# Designing a minibinder for ribosomal RNA methyltransferase H

The target is ribosomal RNA large subunit methyltransferase H from Candidatus Peregrinibacteria.

Target sequence: MHRITLLCVGPIKTKWIAEGCAHFLERLGHAVRMEVIEVPASKQTDPAKQREEESQRILAALEKREGDVWVLDESGKAQTSPAFASSLGALRDTGRTIIFVLGGAYGLTDPIRKRAHRVLKLSDMTFPHELCRLIFLEQLYRVTEINKGSGYHHA

Starting binder sequence: ESSPAYLAKLAFNGHVPKIKSAGDRARYRREFAAVASDTGLTDRQRDDRFARIFEEMLARNGADFDSDDRALLRWMIMLLRNH

In silico complex, binder last:
Amino acid sequence: MHRITLLCVGPIKTKWIAEGCAHFLERLGHAVRMEVIEVPASKQTDPAKQREEESQRILAALEKREGDVWVLDESGKAQTSPAFASSLGALRDTGRTIIFVLGGAYGLTDPIRKRAHRVLKLSDMTFPHELCRLIFLEQLYRVTEINKGSGYHHA
Amino acid sequence: ESSPAYLAKLAFNGHVPKIKSAGDRARYRREFAAVASDTGLTDRQRDDRFARIFEEMLARNGADFDSDDRALLRWMIMLLRNH
Repeated sequence: MHRITLLCVGPIKTKWIAEGCAHFLERLGHAVRMEVIEVPASKQTDPAKQREEESQRILAALEKREGDVWVLDESGKAQTSPAFASSLGALRDTGRTIIFVLGGAYGLTDPIRKRAHRVLKLSDMTFPHELCRLIFLEQLYRVTEINKGSGYHHA
Repeated sequence: ESSPAYLAKLAFNGHVPKIKSAGDRARYRREFAAVASDTGLTDRQRDDRFARIFEEMLARNGADFDSDDRALLRWMIMLLRNH
């Protein structure tokens, strides 16, 4: 099974969002080998310091891992679900691990984007960071279902 | 049940209590339960019916939600209608 890592800022505190994330992680586990790595959220009150601390923790975790780094960020390219499925399938065929990176409430610093092999945008809409994880996991599940031909995705 | 329908139940239970009108809360609860228990609906039909409930909650009761709640409800509608 294709190995996929989600590197994110945690934990999810909102119960129903955590339940939704668990739902998709369970379903994803039938198609891919998922690993979720949560770096600690920053205690800083200043948004810029919070972003810097969380980004440094993410960079440290990335230094310990090999794989294609795909950063989820509002500056990234939007893709349709079929286009995302095609990109994921192509990387799966190379045997490379994908490391998805999702920031906390205040996003990511530039060094993380510079490490990225790709920078992707989840949506043009702004969401709270916990909801971004849920949306990402649903999108990833949709993409794996497209690649299986199961019909979950209705074009 | 579809994955969008499963999430709809979670999101509904988390948001219906925020509506200030007790009459609206009671009506939405009855409508949601009726859709959830209707074994005659296909998954597509059920998802569309849940989406209509969330659309009405936004249209009629949107002022009771903060911007994060409204963004979630809009995402749920998109998920239910376009999966």

All structures and binding effects described here are predicted by computer, and none is measured in a laboratory.

## Helix 4 and the target loop around F127

Q: In the binder's helix 4, A71 rests against target F127. Does the A71->M variant retain, exceed or fall short of the starting binder's predicted binding?

A: It falls short, so the starting binder remains the parent sequence, the best design so far. Methionine keeps the F127 contact and also reaches target M125, but its extra bulk and flexibility may cost more than that reach is worth.

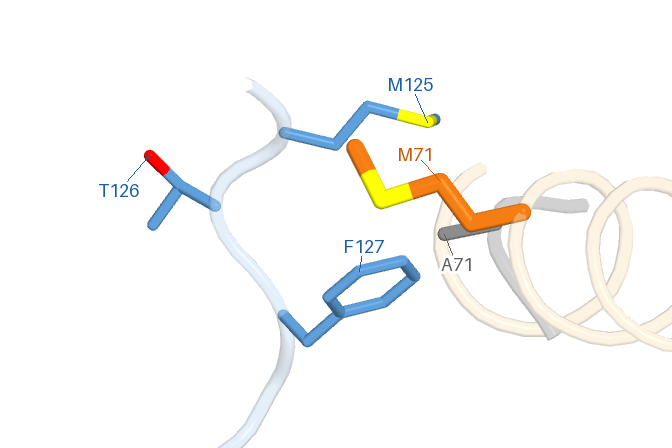
A71->M beside target M125, T126 and F127, with the old side chain in gray, the new one in orange and the target residues in blue. In every panel, a dashed line is a polar contact in that particular model; the discussion ignores those that don't recur across predictions.

Q: One turn along, binder W75 lies against target F127, L134, I135 and E138. Is the target predicted to be bound less tightly after W75->Y?

A: No, about equally tightly, and the parent sequence stays. The binder takes a different pose, with tyrosine against target F127 and P128. The smaller ring seems to support another arrangement with no clear advantage.

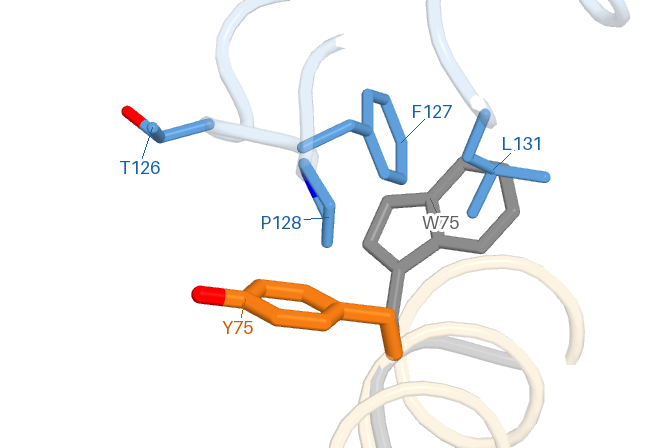
W75->Y near target F127, P128 and L131, with the old binder laid onto the new pose.

## Helices 1 and 4 around target W16 and P128

Q: Binder L10, in helix 1, touches target W16 and E19, while binder D68, in helix 4, touches target P128. How does predicted binding shift, if at all, with L10->M + D68->P?

A: It shifts downward, and the pair is dropped. Both new residues keep the same partners, so the contacts do not explain the loss. Methionine's flexibility or proline's constraint on the backbone could be responsible.

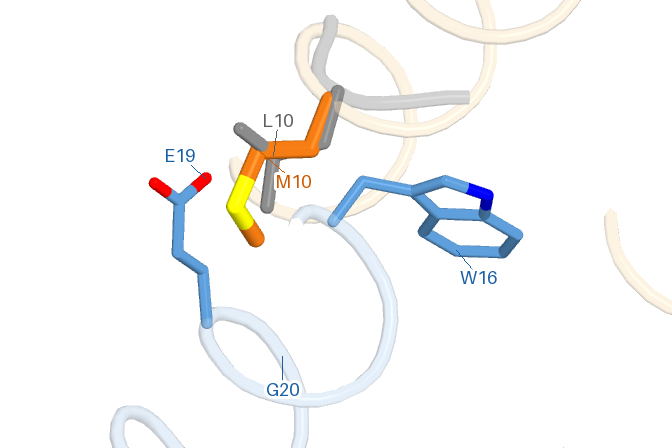
L10->M beside target W16, E19 and G20.

Q: Binder D68 meets target P128, and R74, in the same helix, only grazes target M125. How does D68->V + R74->P change modelled binding?

A: It erodes it severely, and neither mutation is kept. No reliable bound arrangement emerges. Proline lacks the backbone NH that a helix needs for hydrogen bonding, so P74 plausibly disrupts helix 4, though the valine may contribute.

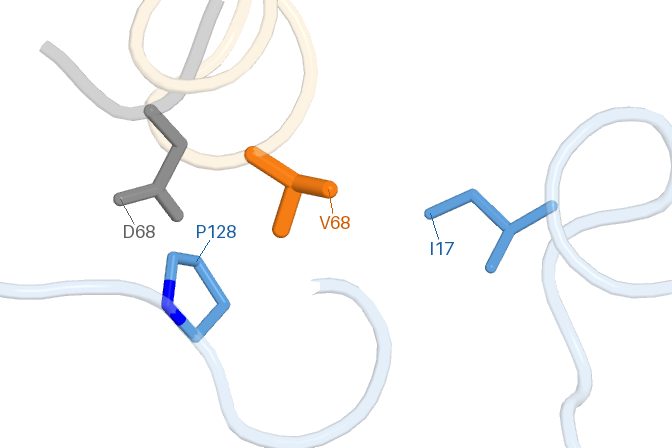
D68->V beside target I17 and P128.

## Helix 1 and the target helix from W16 to F24

Q: In helix 1, binder Y6 leans on target H23, and binder L7 on target F24. Does Y6->E + L7->F retain, exceed or fall short of the parent sequence's predicted binding?

A: It falls far short and is set aside. The binder cannot be placed on the target with confidence. A new charge at position 6 or a bulky ring at position 7 might spoil the fit between the helices.

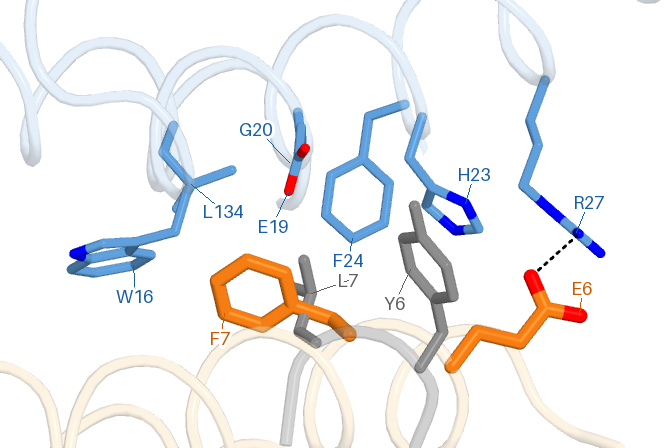
Y6->E + L7->F among target residues including G20, H23, F24 and L134.

Q: Binder Y6 and L7, against target H23 and F24, change again in Y6->F + L7->A. Is the target expected to be bound less tightly?

A: Yes, much less tightly, so the parent sequence stands. Again there is no trustworthy pose. Phenylalanine removes only a hydroxyl, whereas alanine removes most of leucine's nonpolar surface. That makes position 7 the likelier cause, although the mutations are not tested separately.

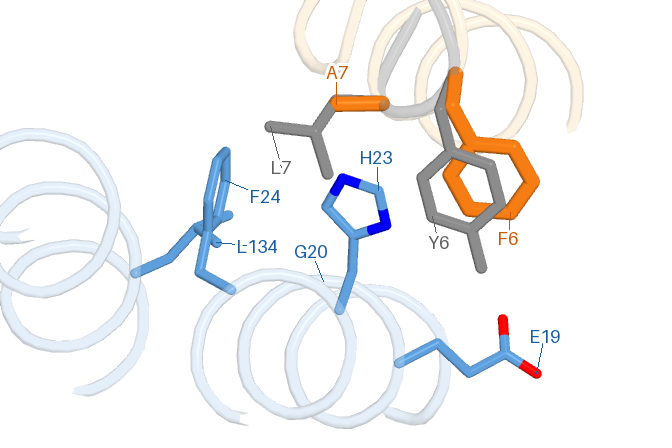
Y6->F + L7->A near target H23, F24 and L134, with the variant laid onto the earlier design's pose.

Q: Binder L10 sits against target W16 and E19. Can you tell me how computed binding shifts, if at all, with L10->F?

A: It shifts sharply downward, and leucine stays. This mutation alone leaves the binder without a dependable pose, which suggests that the space beside target W16 cannot accommodate a broad, rigid ring.

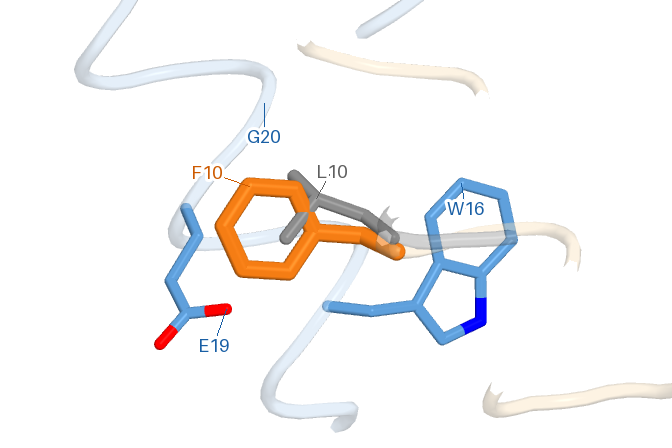
L10->F beside target W16, E19 and G20.

Q: Binder Y6 contacts target H23, while Y28, in the binder's helix 2, has no lasting contact with the target. Briefly, how does Y6->V + Y28->L change predicted binding?

A: It boosts it, and this variant becomes the parent sequence. V6 still meets target H23, and L28 stays off the interface. A compact nonpolar group may suit H23, or leucine may help the binder's own fold, but neither mutation can be credited alone.

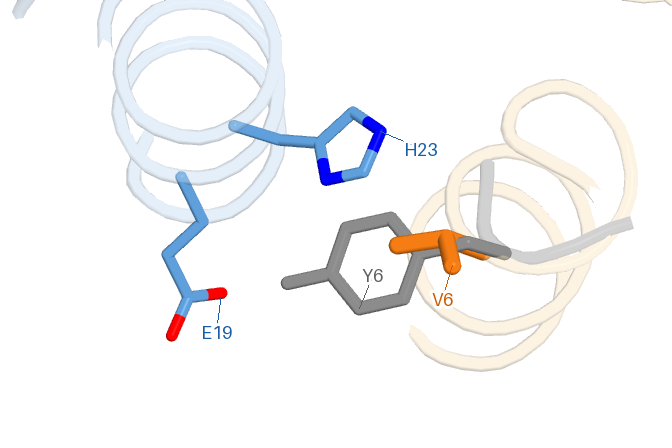
Y6->V beside target E19 and H23.

Q: Near the start of helix 1, binder S3 hydrogen-bonds to target H23 and nestles against H23 and F24. Does S3->F retain, exceed or fall short of the new parent sequence's modelled binding?

A: It falls short, and serine stays. The binder adopts a different pose, with F3 against target I135 and E138. Phenylalanine's side chain cannot make serine's hydrogen bond and is probably too large for the original site.

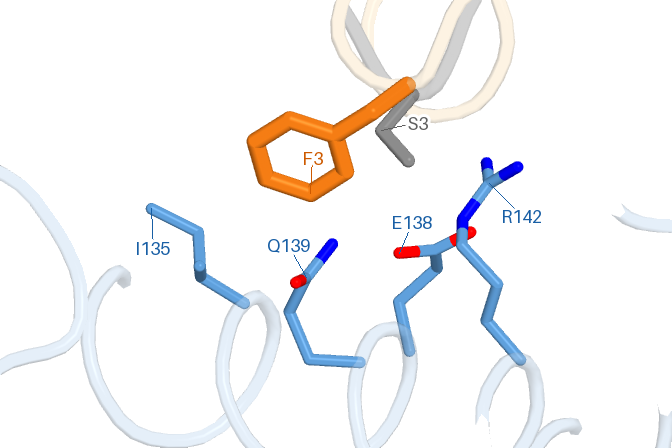
S3->F near target I135, E138, Q139 and R142, with the old binder laid onto the new pose.

Q: Binder L7 now touches target G20, F24 and L134, and binder L79, in helix 4, touches target E138. Is the target predicted to be bound less tightly after L7->I + L79->Y?

A: No, about as tightly, and the pair is not adopted. The pose shifts, putting I7 against target F24 and E138, and Y79 against target I135. Binder S3 loses its hydrogen bond and packing with target H23 but gains target E138, while binder P4 leaves target Y152. The gains and losses appear to cancel.

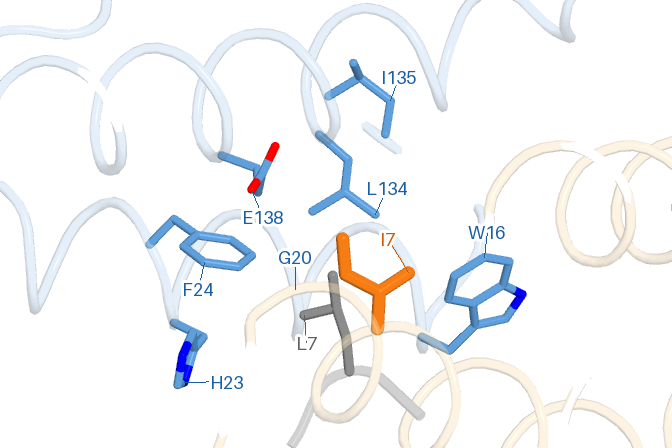
L7->I among target residues including G20, F24, L134 and E138.

Q: Binder L7 lies among target G20, F24 and L134. How does predicted binding shift, if at all, with L7->M?

A: It shifts downward, so L7 remains. Methionine reaches the same partners, but binder L10 loses contact with target W16. The longer side chain may nudge helix 1 enough to loosen the packing one turn away.

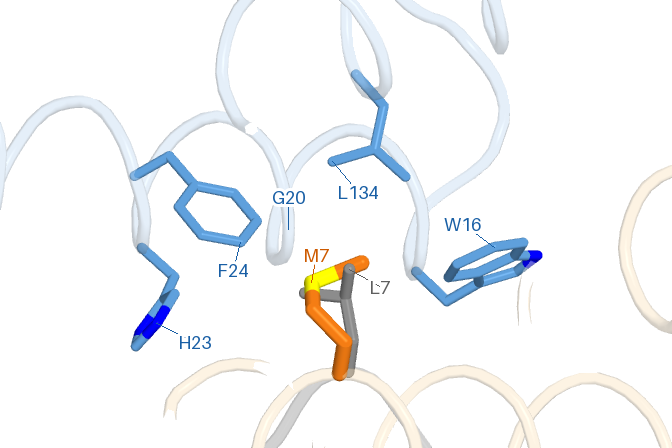
L7->M beside target W16, G20, H23, F24 and L134.

Q: Farther along helix 1, binder G14 only brushes target W16. What does G14->A do to computed binding?

A: It boosts it greatly, and A14 joins the parent sequence. Alanine now sits against target W16. Elsewhere, binder N82 gains a backbone hydrogen bond to target R142, and binder W75 loses contact with target L134. The added methyl group probably fills a gap beside the tryptophan ring, and alanine may also steady the helix better than flexible glycine.

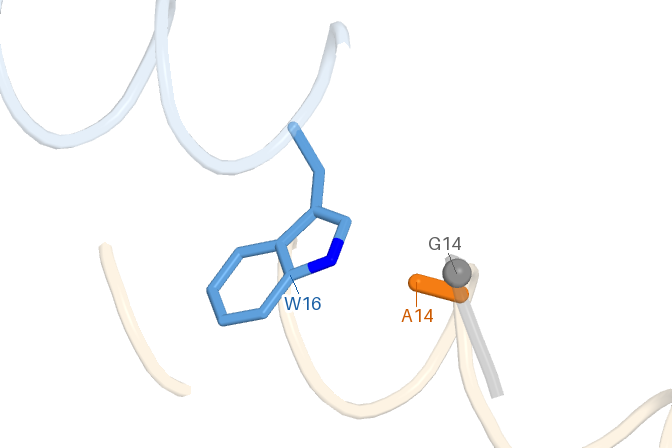
G14->A beside target W16.

## The binder's scaffold and the side chains around target W16

Q: Binder A33, in helix 2, makes no consistent contact with the target. Does A33->Q retain, exceed or fall short of the parent sequence's predicted binding?

A: It roughly retains it and is not carried forward. Glutamine also finds no regular partner on the target, which probably explains why so little changes.

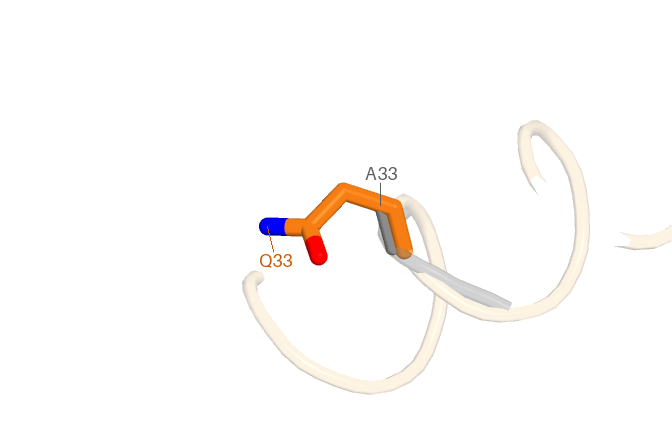
A33->Q, with no target residue close enough to be drawn.

Q: In helix 4, binder L72 touches target W16 and L131, and binder L79 touches target E138. Is the target expected to be bound less tightly after L72->Y + L79->A?

A: Yes, far less tightly, and both leucines stay. Y72 keeps the old partners and adds target I17 and P128, while A79 makes no stable contact. Binder A71 trades target F127 for P128, binder W75 gains target L131, and binder H83 loses target Y152. Tyrosine may crowd one end of the helix, alanine may leave the other unsupported, or both.

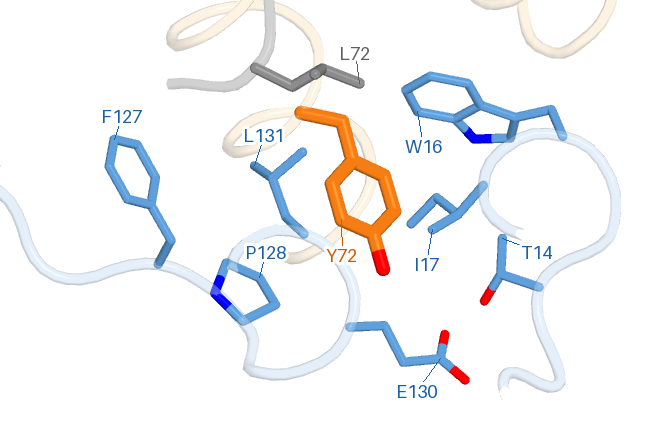
L72->Y among target residues including W16, I17, P128 and L131.

Q: Binder T39 lies in a loop with no sustained target contact. Can you tell me how modelled binding shifts, if at all, with T39->P?

A: It hardly shifts, and the parent sequence is unchanged. Proline does not engage the target either, and the loop apparently tolerates its restricted backbone.

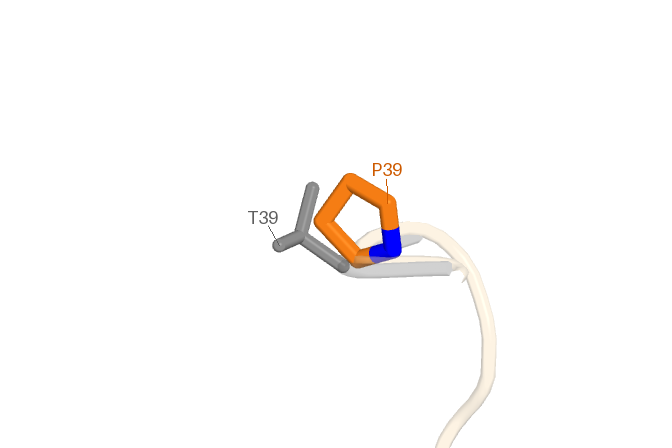
T39->P, with no target residue near enough to be shown.

Q: Back in helix 1, binder L10 rests on target W16 and E19. Briefly, how does L10->I change predicted binding?

A: It erodes it, so leucine is kept. Isoleucine touches the same residues, but neighboring binder A11 loses its contact with target W16. Leucine and isoleucine are the same size, so shape is the likely cause: branching next to the backbone may alter how the helix settles against the ring.

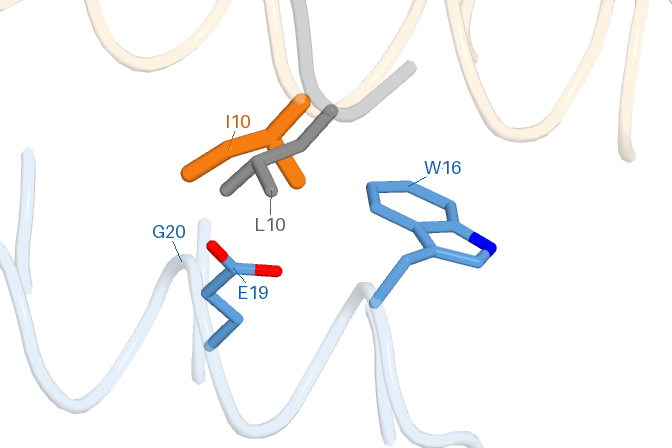
L10->I beside target W16, E19 and G20.

## The whole interface

The best design carries Y6->V + G14->A + Y28->L. Its predicted binding is far better than the starting binder's, and its interface is modelled with confidence.

Final binder sequence: ESSPAVLAKLAFNAHVPKIKSAGDRARLRREFAAVASDTGLTDRQRDDRFARIFEEMLARNGADFDSDDRALLRWMIMLLRNH

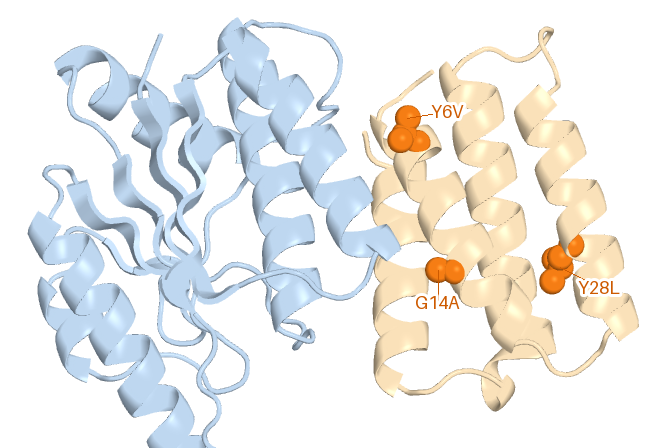
The final complex, with the target in pale blue, the binder in pale orange and the side chains that differ from the start as orange spheres.

The predictions favor a binder that fits closely around target W16, here with L10, A11, A14 and H15 from helix 1 and L72 from helix 4. The clearest gain comes from alanine in place of glycine at binder position 14. Position 10 favors leucine over isoleucine and especially phenylalanine. Toward target H23 and F24, the favored binder has a small hydrogen-bonding serine at position 3 and leucine at position 7. It also has valine at position 6, whose benefit is seen only together with L28.

Along helix 4, the predictions favor a small A71 against target F127 and keeping the L72 and L79 pair over a change to tyrosine and alanine. Binder W75 spans target F127, I135 and E138, though tyrosine does about as well in another pose. At the binder's tail, N82 and H83 add backbone hydrogen bonds to target R142 and H154, respectively.

The predictions argue against large rings at binder positions 3 and 10, methionine at positions 7 and 71, and probably proline in the middle of helix 4. Touching more of the target does not by itself improve predicted binding, and this surface appears to reward side chains whose size and shape let their neighbors stay seated.